# Designing a minibinder for ribosomal protein uS7

Our target is the bacterial small ribosomal subunit protein uS7.

Target sequence: MSRRHRAVKRQVEPDIRYKSPLVAHLVNVIMKSGKKNLAQRIVYGAFEKVSEKLEKGDPVDLLLGALENARPRLEVKSRRVGGATYQVPIEISFERQESLALRWIVDAASGRKGIPMKEALAAEIIDAYNNTGNVVKKKEDTHKMAQANRAFAHLRW

Starting binder, our first parent: DAERLHRKILEAIRALGEEHPSVRAQAEEFVEAQESSEEEPDPAEAMMMFTSLLYPVIFAPSEDEGSGLLTDKDRENLDEFIEEAAKHQ

Folding the sequences together gives this model.
């Protein structure tokens, strides 16, 4: 049986400490090499810093607020039609929006040099929560790319 | 005007290649082919190439590119092109 034959969509088990599938998803994004305990310590440490900096509040709610600002709604997809390659604007499913935003947060945190990953991750979450920073810029860049592609699709020069 | 816009788009493509290693070879090849071509400039073709190069910069940066963010110049060029396109609708 091919593993490409219709598969049930996998559910992410909630994180043990925060009882949240979203937190578990973030841990999985950080856990590139199967070191779950290290990834969990990074996430939990980052959450403590986020809650401290933004004043109280449930870190899961703060992460949700960051994702509201970070999730892209549009992207482009390459298509080949009649020998030509086009970039076609498409709406992104909620699940992919969340995955992209989490990946971008982790990638941006990894790019911060000279500080522990838990501090870098906290800083990126705080920036996104405040609707600023590298991840929000990347969301905006993605939308601009889609807008430009749509705008030029109809022009004759 | 079409020739001027085409030249501006080629400059933006070249800038992408200079700042983003993952698309440098493709950007350079396209610009050189366009500059050596005797065919009439086509800004729409150049814009298709510009937007196709942006995709890997954002979504599939090489390990040497860090976070894959656009530069301020890339964003400025993109904003200008969106505004220019709006004038022709």
């Amino acid at each position: 049986m091919s593993r490409r034959h219709r598969a049930v969509k996998r559910q992410v088990e909630p994180d043990i400490r925060y009882k949240s599938p979203l937190v578990a998803h973030l841990v999985n994004v950080i856990m590139k090499s199967g070191k779950k305990n290290l990834a969990q310590r990074i996430v939990y440490g980052a959450f403590e810093k986020v809650s401290e900096k933004l004043e109280k509040g449930d870190p899961v709610d703060l992460l949700l607020g960051a994702l509201e600002n970070a999730r892209p709604r549009l992207e482009v997809k390459s298509r080949r039609v009649g020998g030509a390659t086009y970039q076609v604007p498409i709406e992104i499913s909620f699940e992919r929006q969340e995955s992209l935003a989490l990946r971008w947060i982790v990638d941006a945190a990894s790019g911060r040099k000279g500080i522990p990953m838990k501090e870098a991750l906290a800083a990126e979450i705080i920036d996104a929560y405040n609707n600023t920073g590298n991840v929000v810029k990347k969301k905006e860049d993605t939308h601009k790319m889609a807008q430009a592609n749509r705008a030029f699709a109809h022009l004759r020069w | 005007d079409a020739e001027r816009l085409h030249r501006k788009i080629l400059e933006a493509i070249r800038a992408l290649g200079e700042e983003h290693p993952s698309v440098r070879a493709q950007a350079e090849e396209f610009v050189e082919a366009q500059e050596s071509s005797e065919e009439e400039p086509d800004p729409a073709e150049a814009m298709m190439m510009f937007t196709s190069l942006l995709y890997p910069v954002i979504f599939a940066p090489s390990e040497d590119e860090g976070s894959g963010l656009l530069t301020d110049k890339d964003r400025e060029n993109l904003d200008e092109f969106i505004e220019e396109a709006a004038k022709h609708q």

Every structure and outcome here is computed, so the effect of each change is inferred from prediction rather than measured.

## p.Arg75Glu

We begin in binder helix 4, where Arg75 forms a salt bridge with the target's Asp141. Glutamate reverses its charge.

The variant scores below the parent, and we set it aside. Glu75 finds a salt bridge with target Lys137, but it also sits near Asp141. Trading attraction for repulsion there probably costs more than the new pairing returns.

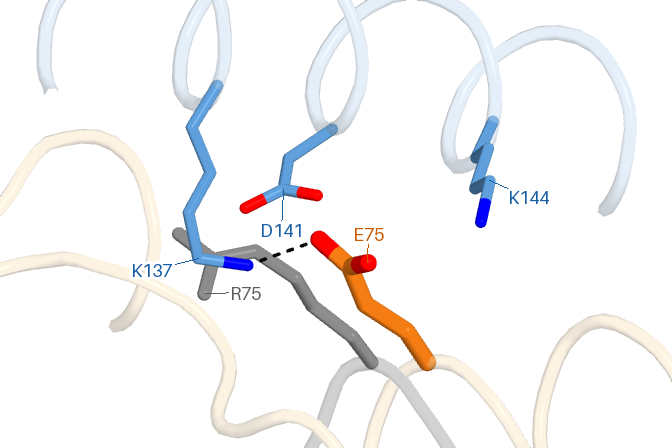
Here is p.Arg75Glu, with the old side chain gray, the new one orange, and target Lys137, Asp141 and Lys144 blue. In every panel, a dashed line is a polar contact in that particular model; some don't hold up in repeat predictions, and the text doesn't count them.

## p.Met48Gln and p.Leu69Phe

Met48, in binder helix 3, rests on target Tyr86 and becomes polar glutamine. The binder's loop residue Leu69, against target Asn134 and Lys138, becomes phenylalanine.

This pair underperforms in silico and is dropped. Both residues keep their partners, and Phe69 also reaches target Ala108, but binder Tyr55 loses target Met145. The contacts don't reveal which change is responsible.

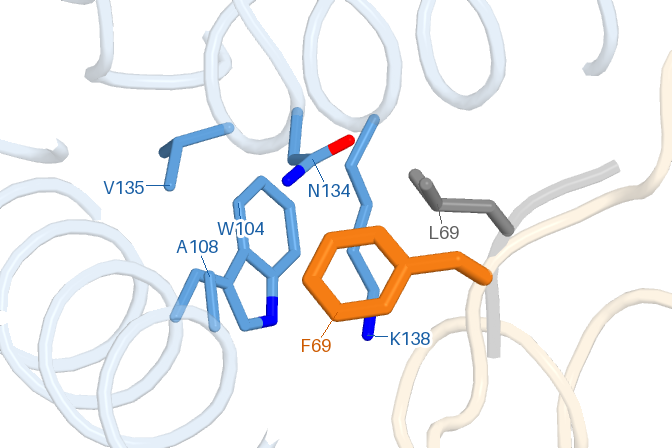
We see p.Leu69Phe among target Ala108, Asn134 and Lys138.

## p.Asp79Thr

Binder Asp79, in helix 4, makes a salt bridge with target Lys144. Threonine is still polar, but neutral.

The change is computed to be strongly unfavorable, so aspartate stays. The binder can no longer be placed reliably on the target. Perhaps the charge pair anchors helix 4; a side chain branched beside the backbone also tends to suit helices poorly.

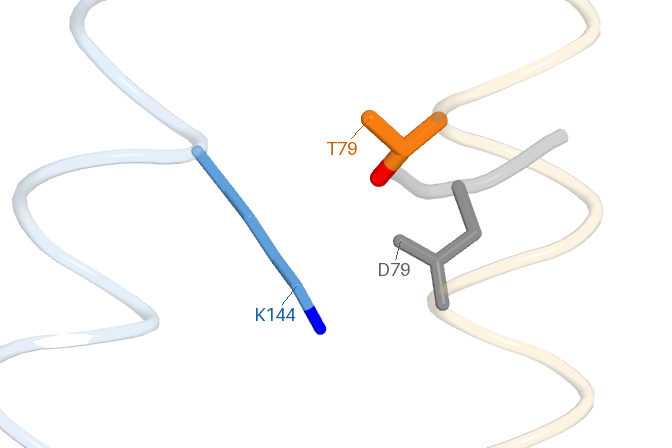
This view shows p.Asp79Thr with target Lys144.

## p.Leu54Met

In binder helix 3, Leu54 lies against target Met145. Methionine offers a longer, unbranched hydrophobic chain.

The variant outperforms the parent in silico and takes its place. Met54 touches the same Met145, so any gain presumably comes from fit, with the flexible chain settling more comfortably against its partner.

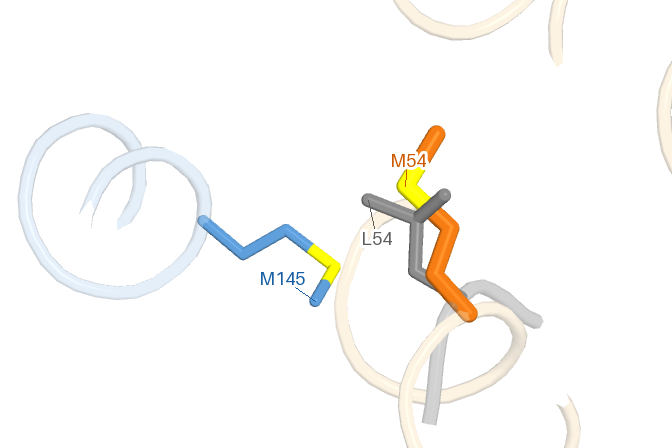
Here p.Leu54Met appears beside target Met145.

## p.Leu5Tyr and p.Thr51Asn

Binder Leu5, in helix 1, contacts target Phe152 and Trp157. Binder Thr51, in helix 3, touches target Met145 and hydrogen-bonds to target Asn149. They become tyrosine and asparagine.

Together they score far below the parent, and neither is kept. Tyr5 has no lasting contact, while Asn51 retains the hydrogen bond but exchanges Met145 for target Gln87. The binder shifts, and its Ala2, Ile9 and Met47 lose contacts with Trp157 or Phe152. Loosening that aromatic patch is a likely cause, though we cannot assign it to one change.

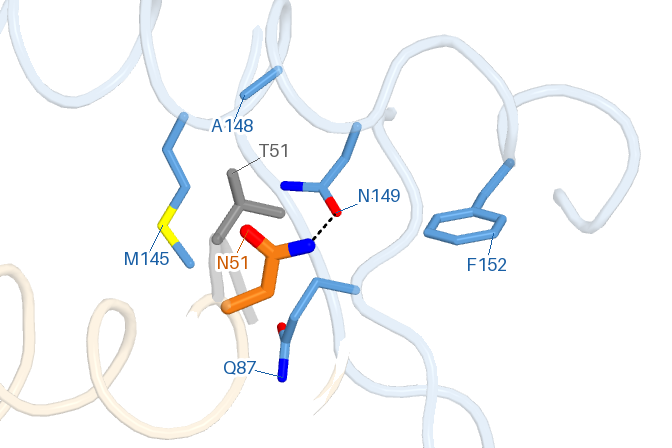
We see p.Thr51Asn with target Gln87, Met145 and Asn149.

## p.Met54Phe and p.Gln89Met

Binder Met54, against target Met145, now becomes aromatic. The binder's last residue, Gln89, which only grazes target Leu155, becomes methionine.

The variant underperforms badly in silico and is discarded. No dependable arrangement of the complex emerges. A rigid ring may crowd a site that accepts leucine and methionine, but the terminal change could also contribute.

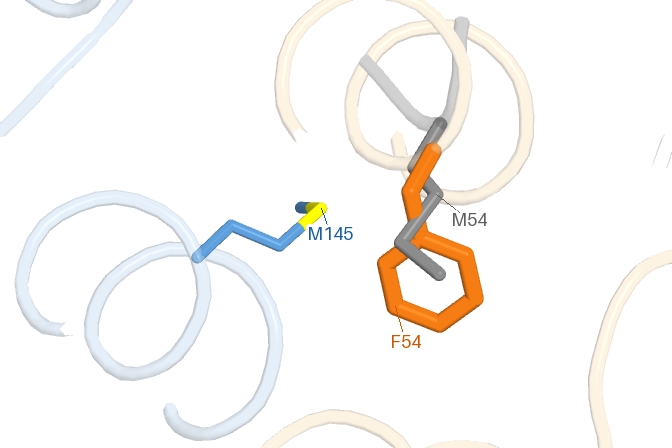
Here p.Met54Phe is laid onto the parent's pose, next to target Met145.

## p.Met47Leu and p.Ser62Arg

Met47, in binder helix 3, touches target Ala148 and Phe152 and becomes leucine. Ser62, in a binder loop, brushes target Asp107 and becomes arginine.

The combination is computed to be unfavorable, and the parent stands. Arg62 finds no stable partner, despite the acid nearby. Leu47 keeps Phe152 but loses Ala148, and around Phe152, binder Thr51 and Leu78 replace Leu5 and Ile9. This rearranged packing may fit less well.

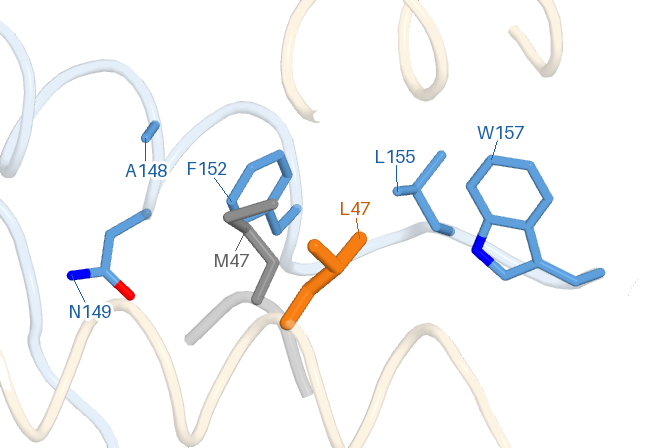
This view places p.Met47Leu among target Ala148, Phe152 and Trp157.

## p.Asp79Val

We return to binder Asp79 and its salt bridge with target Lys144, this time substituting hydrophobic valine.

The variant falls far below the parent in silico, so Asp79 remains. Again, the binder's placement is uncertain. Valine and threonine both lack the charge and both branch beside the backbone, so a lost salt bridge, a less stable helix, or both could explain the results.

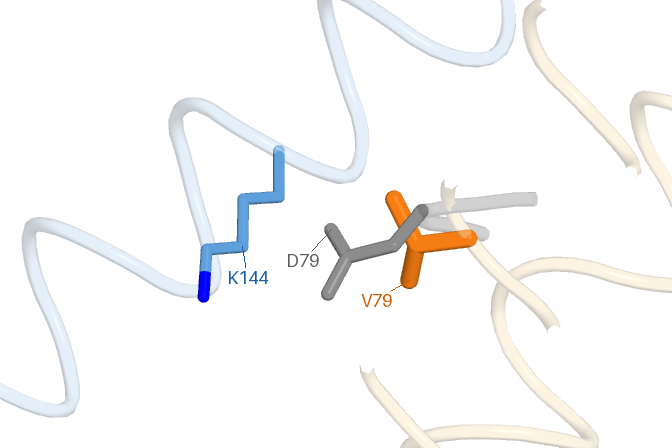
We see p.Asp79Val with target Lys144.

## p.Ala2Ser and p.Met47Gly

Binder Ala2, in helix 1 against target Trp157, gains a hydroxyl. Binder Met47 gives up the whole side chain that meets target Ala148 and Phe152.

The pair is computed to be roughly neutral, and we keep the parent. Ser2 still touches Trp157, while Gly47 hardly reaches Phe152. Binder Ala44, Met48 and Thr51 pick up target Leu155, Phe152 and Ala148, respectively, so neighbors may compensate for the missing methionine.

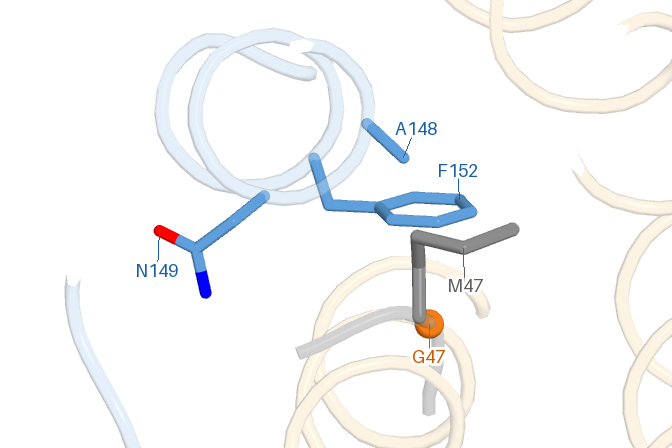
Here is p.Met47Gly with target Ala148, Asn149 and Phe152.

## p.Met47Asn and p.Tyr55His

Binder Met47, beside target Ala148 and Phe152, now becomes asparagine. Along the same helix, histidine replaces Tyr55, which contacts target Val76, Thr142 and Met145 and hydrogen-bonds to the backbone of target Ala146.

This variant scores far below the parent and goes no further. Asn47 only skims Ala148, as His55 does Met145, and the binder shifts, pulling its Ala2 and Leu5 off target Trp157. Smaller, more polar residues probably serve these largely hydrophobic surfaces poorly, although their separate effects are unknown.

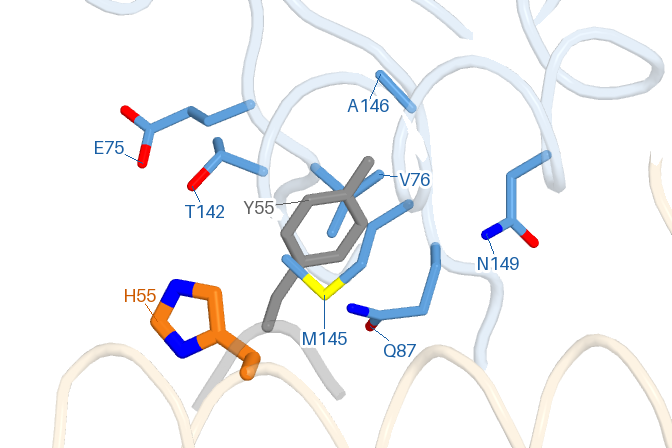
This view shows p.Tyr55His with target Val76, Thr142, Met145 and Ala146.

## p.Met54Leu and p.Tyr55Phe

Binder Met54, against target Met145, reverts to leucine. Its neighbor Tyr55, which hydrogen-bonds to target Ala146, keeps its ring but loses its hydroxyl.

The result is computed to be unfavorable, leaving the parent in place. Leu54 still meets Met145, while Phe55 makes only glancing contact with target Val76, Gln87 and Met145. We have already seen leucine score below methionine here, so the reversion plausibly explains at least part of the loss.

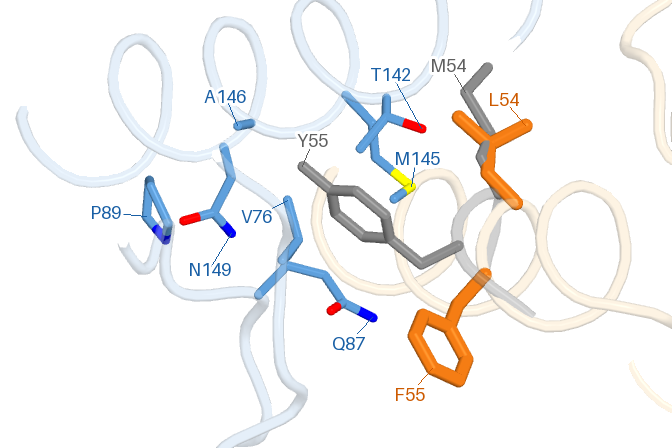
We see p.Tyr55Phe and p.Met54Leu with target Val76, Gln87 and Met145.

## p.Ala85Val

In binder helix 4, Ala85 sits against target Ala151, Phe152 and Leu155. Valine adds hydrophobic bulk.

The variant scores about level with the parent and is not adopted. Val85 keeps Phe152 and Leu155 but loses Ala151. The site seems to tolerate the extra size without rewarding it.

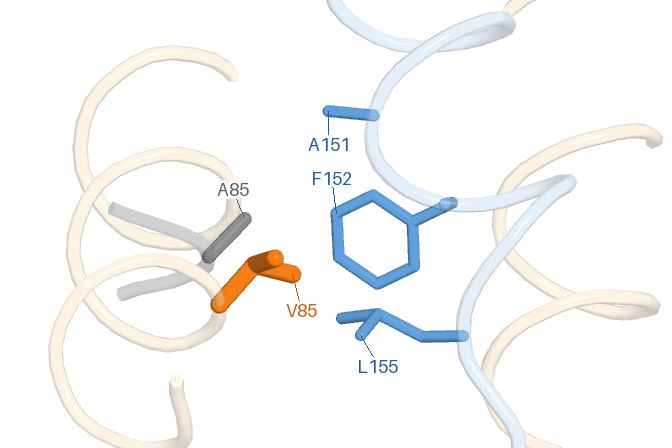
Here p.Ala85Val appears with target Ala151, Phe152 and Leu155.

## p.Tyr55Phe and p.Ser67Gly

Binder Tyr55, which meets target Val76, Thr142, Met145 and Ala146, again becomes phenylalanine, now with Met54 retained. Binder Ser67, a loop residue without a consistent target partner, becomes glycine.

This pair outperforms the parent in silico, and both changes carry forward. Phe55 lies against target Glu75 and Val76, while binder Ala60 and Ser62 gain hydrogen bonds to target Lys138 and Asp107, respectively. Glycine may let the loop settle differently, but no variant isolates it. The tyrosine hydroxyl appears dispensable in this setting.

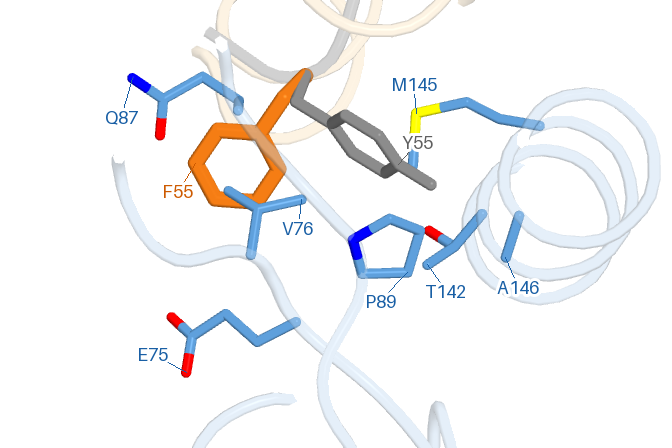
This view shows p.Tyr55Phe with target Glu75, Val76 and Met145.

## p.Phe59Leu and p.Ile82Val

Two binder side chains now shrink. Phe59, in helix 3, nestles against target Leu100, Trp104 and Thr142, and Ile82, in helix 4, contacts target Gln147 and Ala148.

The changes are computed to be strongly unfavorable, and we keep neither. Of those partners, Leu59 retains only Trp104, and Val82 only Ala148. Both sites are probably underfilled, though we cannot say which matters more.

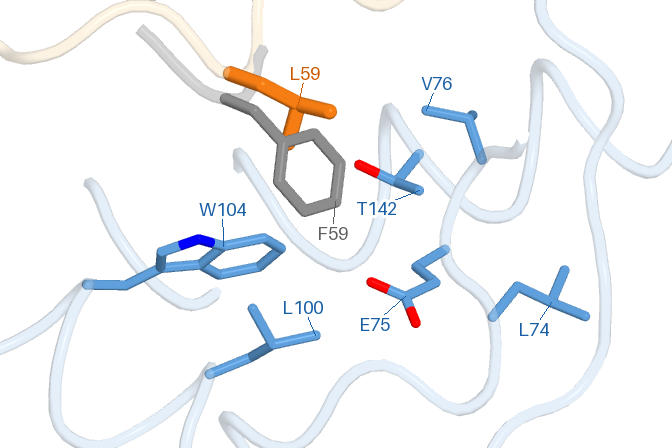
We see p.Phe59Leu among target Leu100, Trp104 and Thr142.

## p.Pro56Gln and p.Ile82Leu

Pro56, in binder helix 3, has no regular target contact and becomes glutamine. Binder Ile82, against target Gln147 and Ala148, becomes its isomer leucine.

The variant scores above the parent and replaces it. Gln56 reaches target Gln87, Leu82 adds target Lys144, and binder Phe55 trades target Glu75 for Gln87, Pro89 and Met145. Removing proline may relax the helix, and leucine may fit its site better; either could account for the gain.

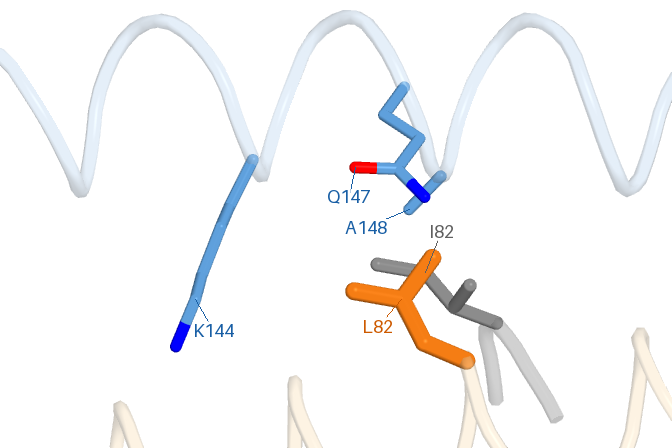
Here is p.Ile82Leu with target Lys144, Gln147 and Ala148.

## p.Leu54Met, p.Tyr55Phe, p.Pro56Gln, p.Ser67Gly and p.Ile82Leu together

These five changes give our best design, which scores far above the starting binder and has a confidently predicted interface.

Final sequence: DAERLHRKILEAIRALGEEHPSVRAQAEEFVEAQESSEEEPDPAEAMMMFTSLMFQVIFAPSEDEGGGLLTDKDRENLDEFLEEAAKHQ

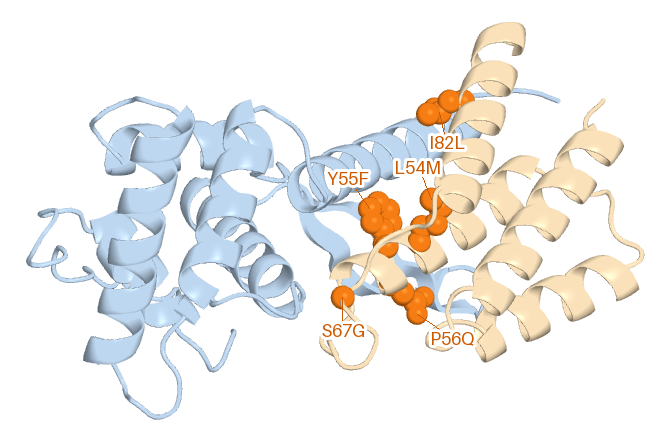
The whole final complex shows the target in pale blue and the binder in pale orange, with side chains that differ from the start as orange spheres.

So what does uS7 want from a binder? The predictions favor a hydrophobic face on binder helix 3: methionine at 54 against target Met145, phenylalanine at 55 near target Val76 and Pro89, and a large aromatic at 59 against target Trp104 and Thr142. Glutamine at 56 and glycine at loop position 67 accompany this face, although, like the residues at 55, 59 and 82, they are tested only in paired changes.

On binder helix 4, they favor complementary charges, with Arg75 facing target Asp141 and Asp79 facing target Lys144, plus a leucine-sized side chain at 82. Binder Leu5 helps cover target Phe152 and Trp157, and binder Thr51 hydrogen-bonds to target Asn149. Binder positions 2, 47 and 85 allow some variation.

The predictions argue against reversing the charge at 75 or putting a neutral, branched residue at 79. More tentatively, they argue against bulky rings at 5 and 54, histidine at 55, and smaller side chains at 59 and 82.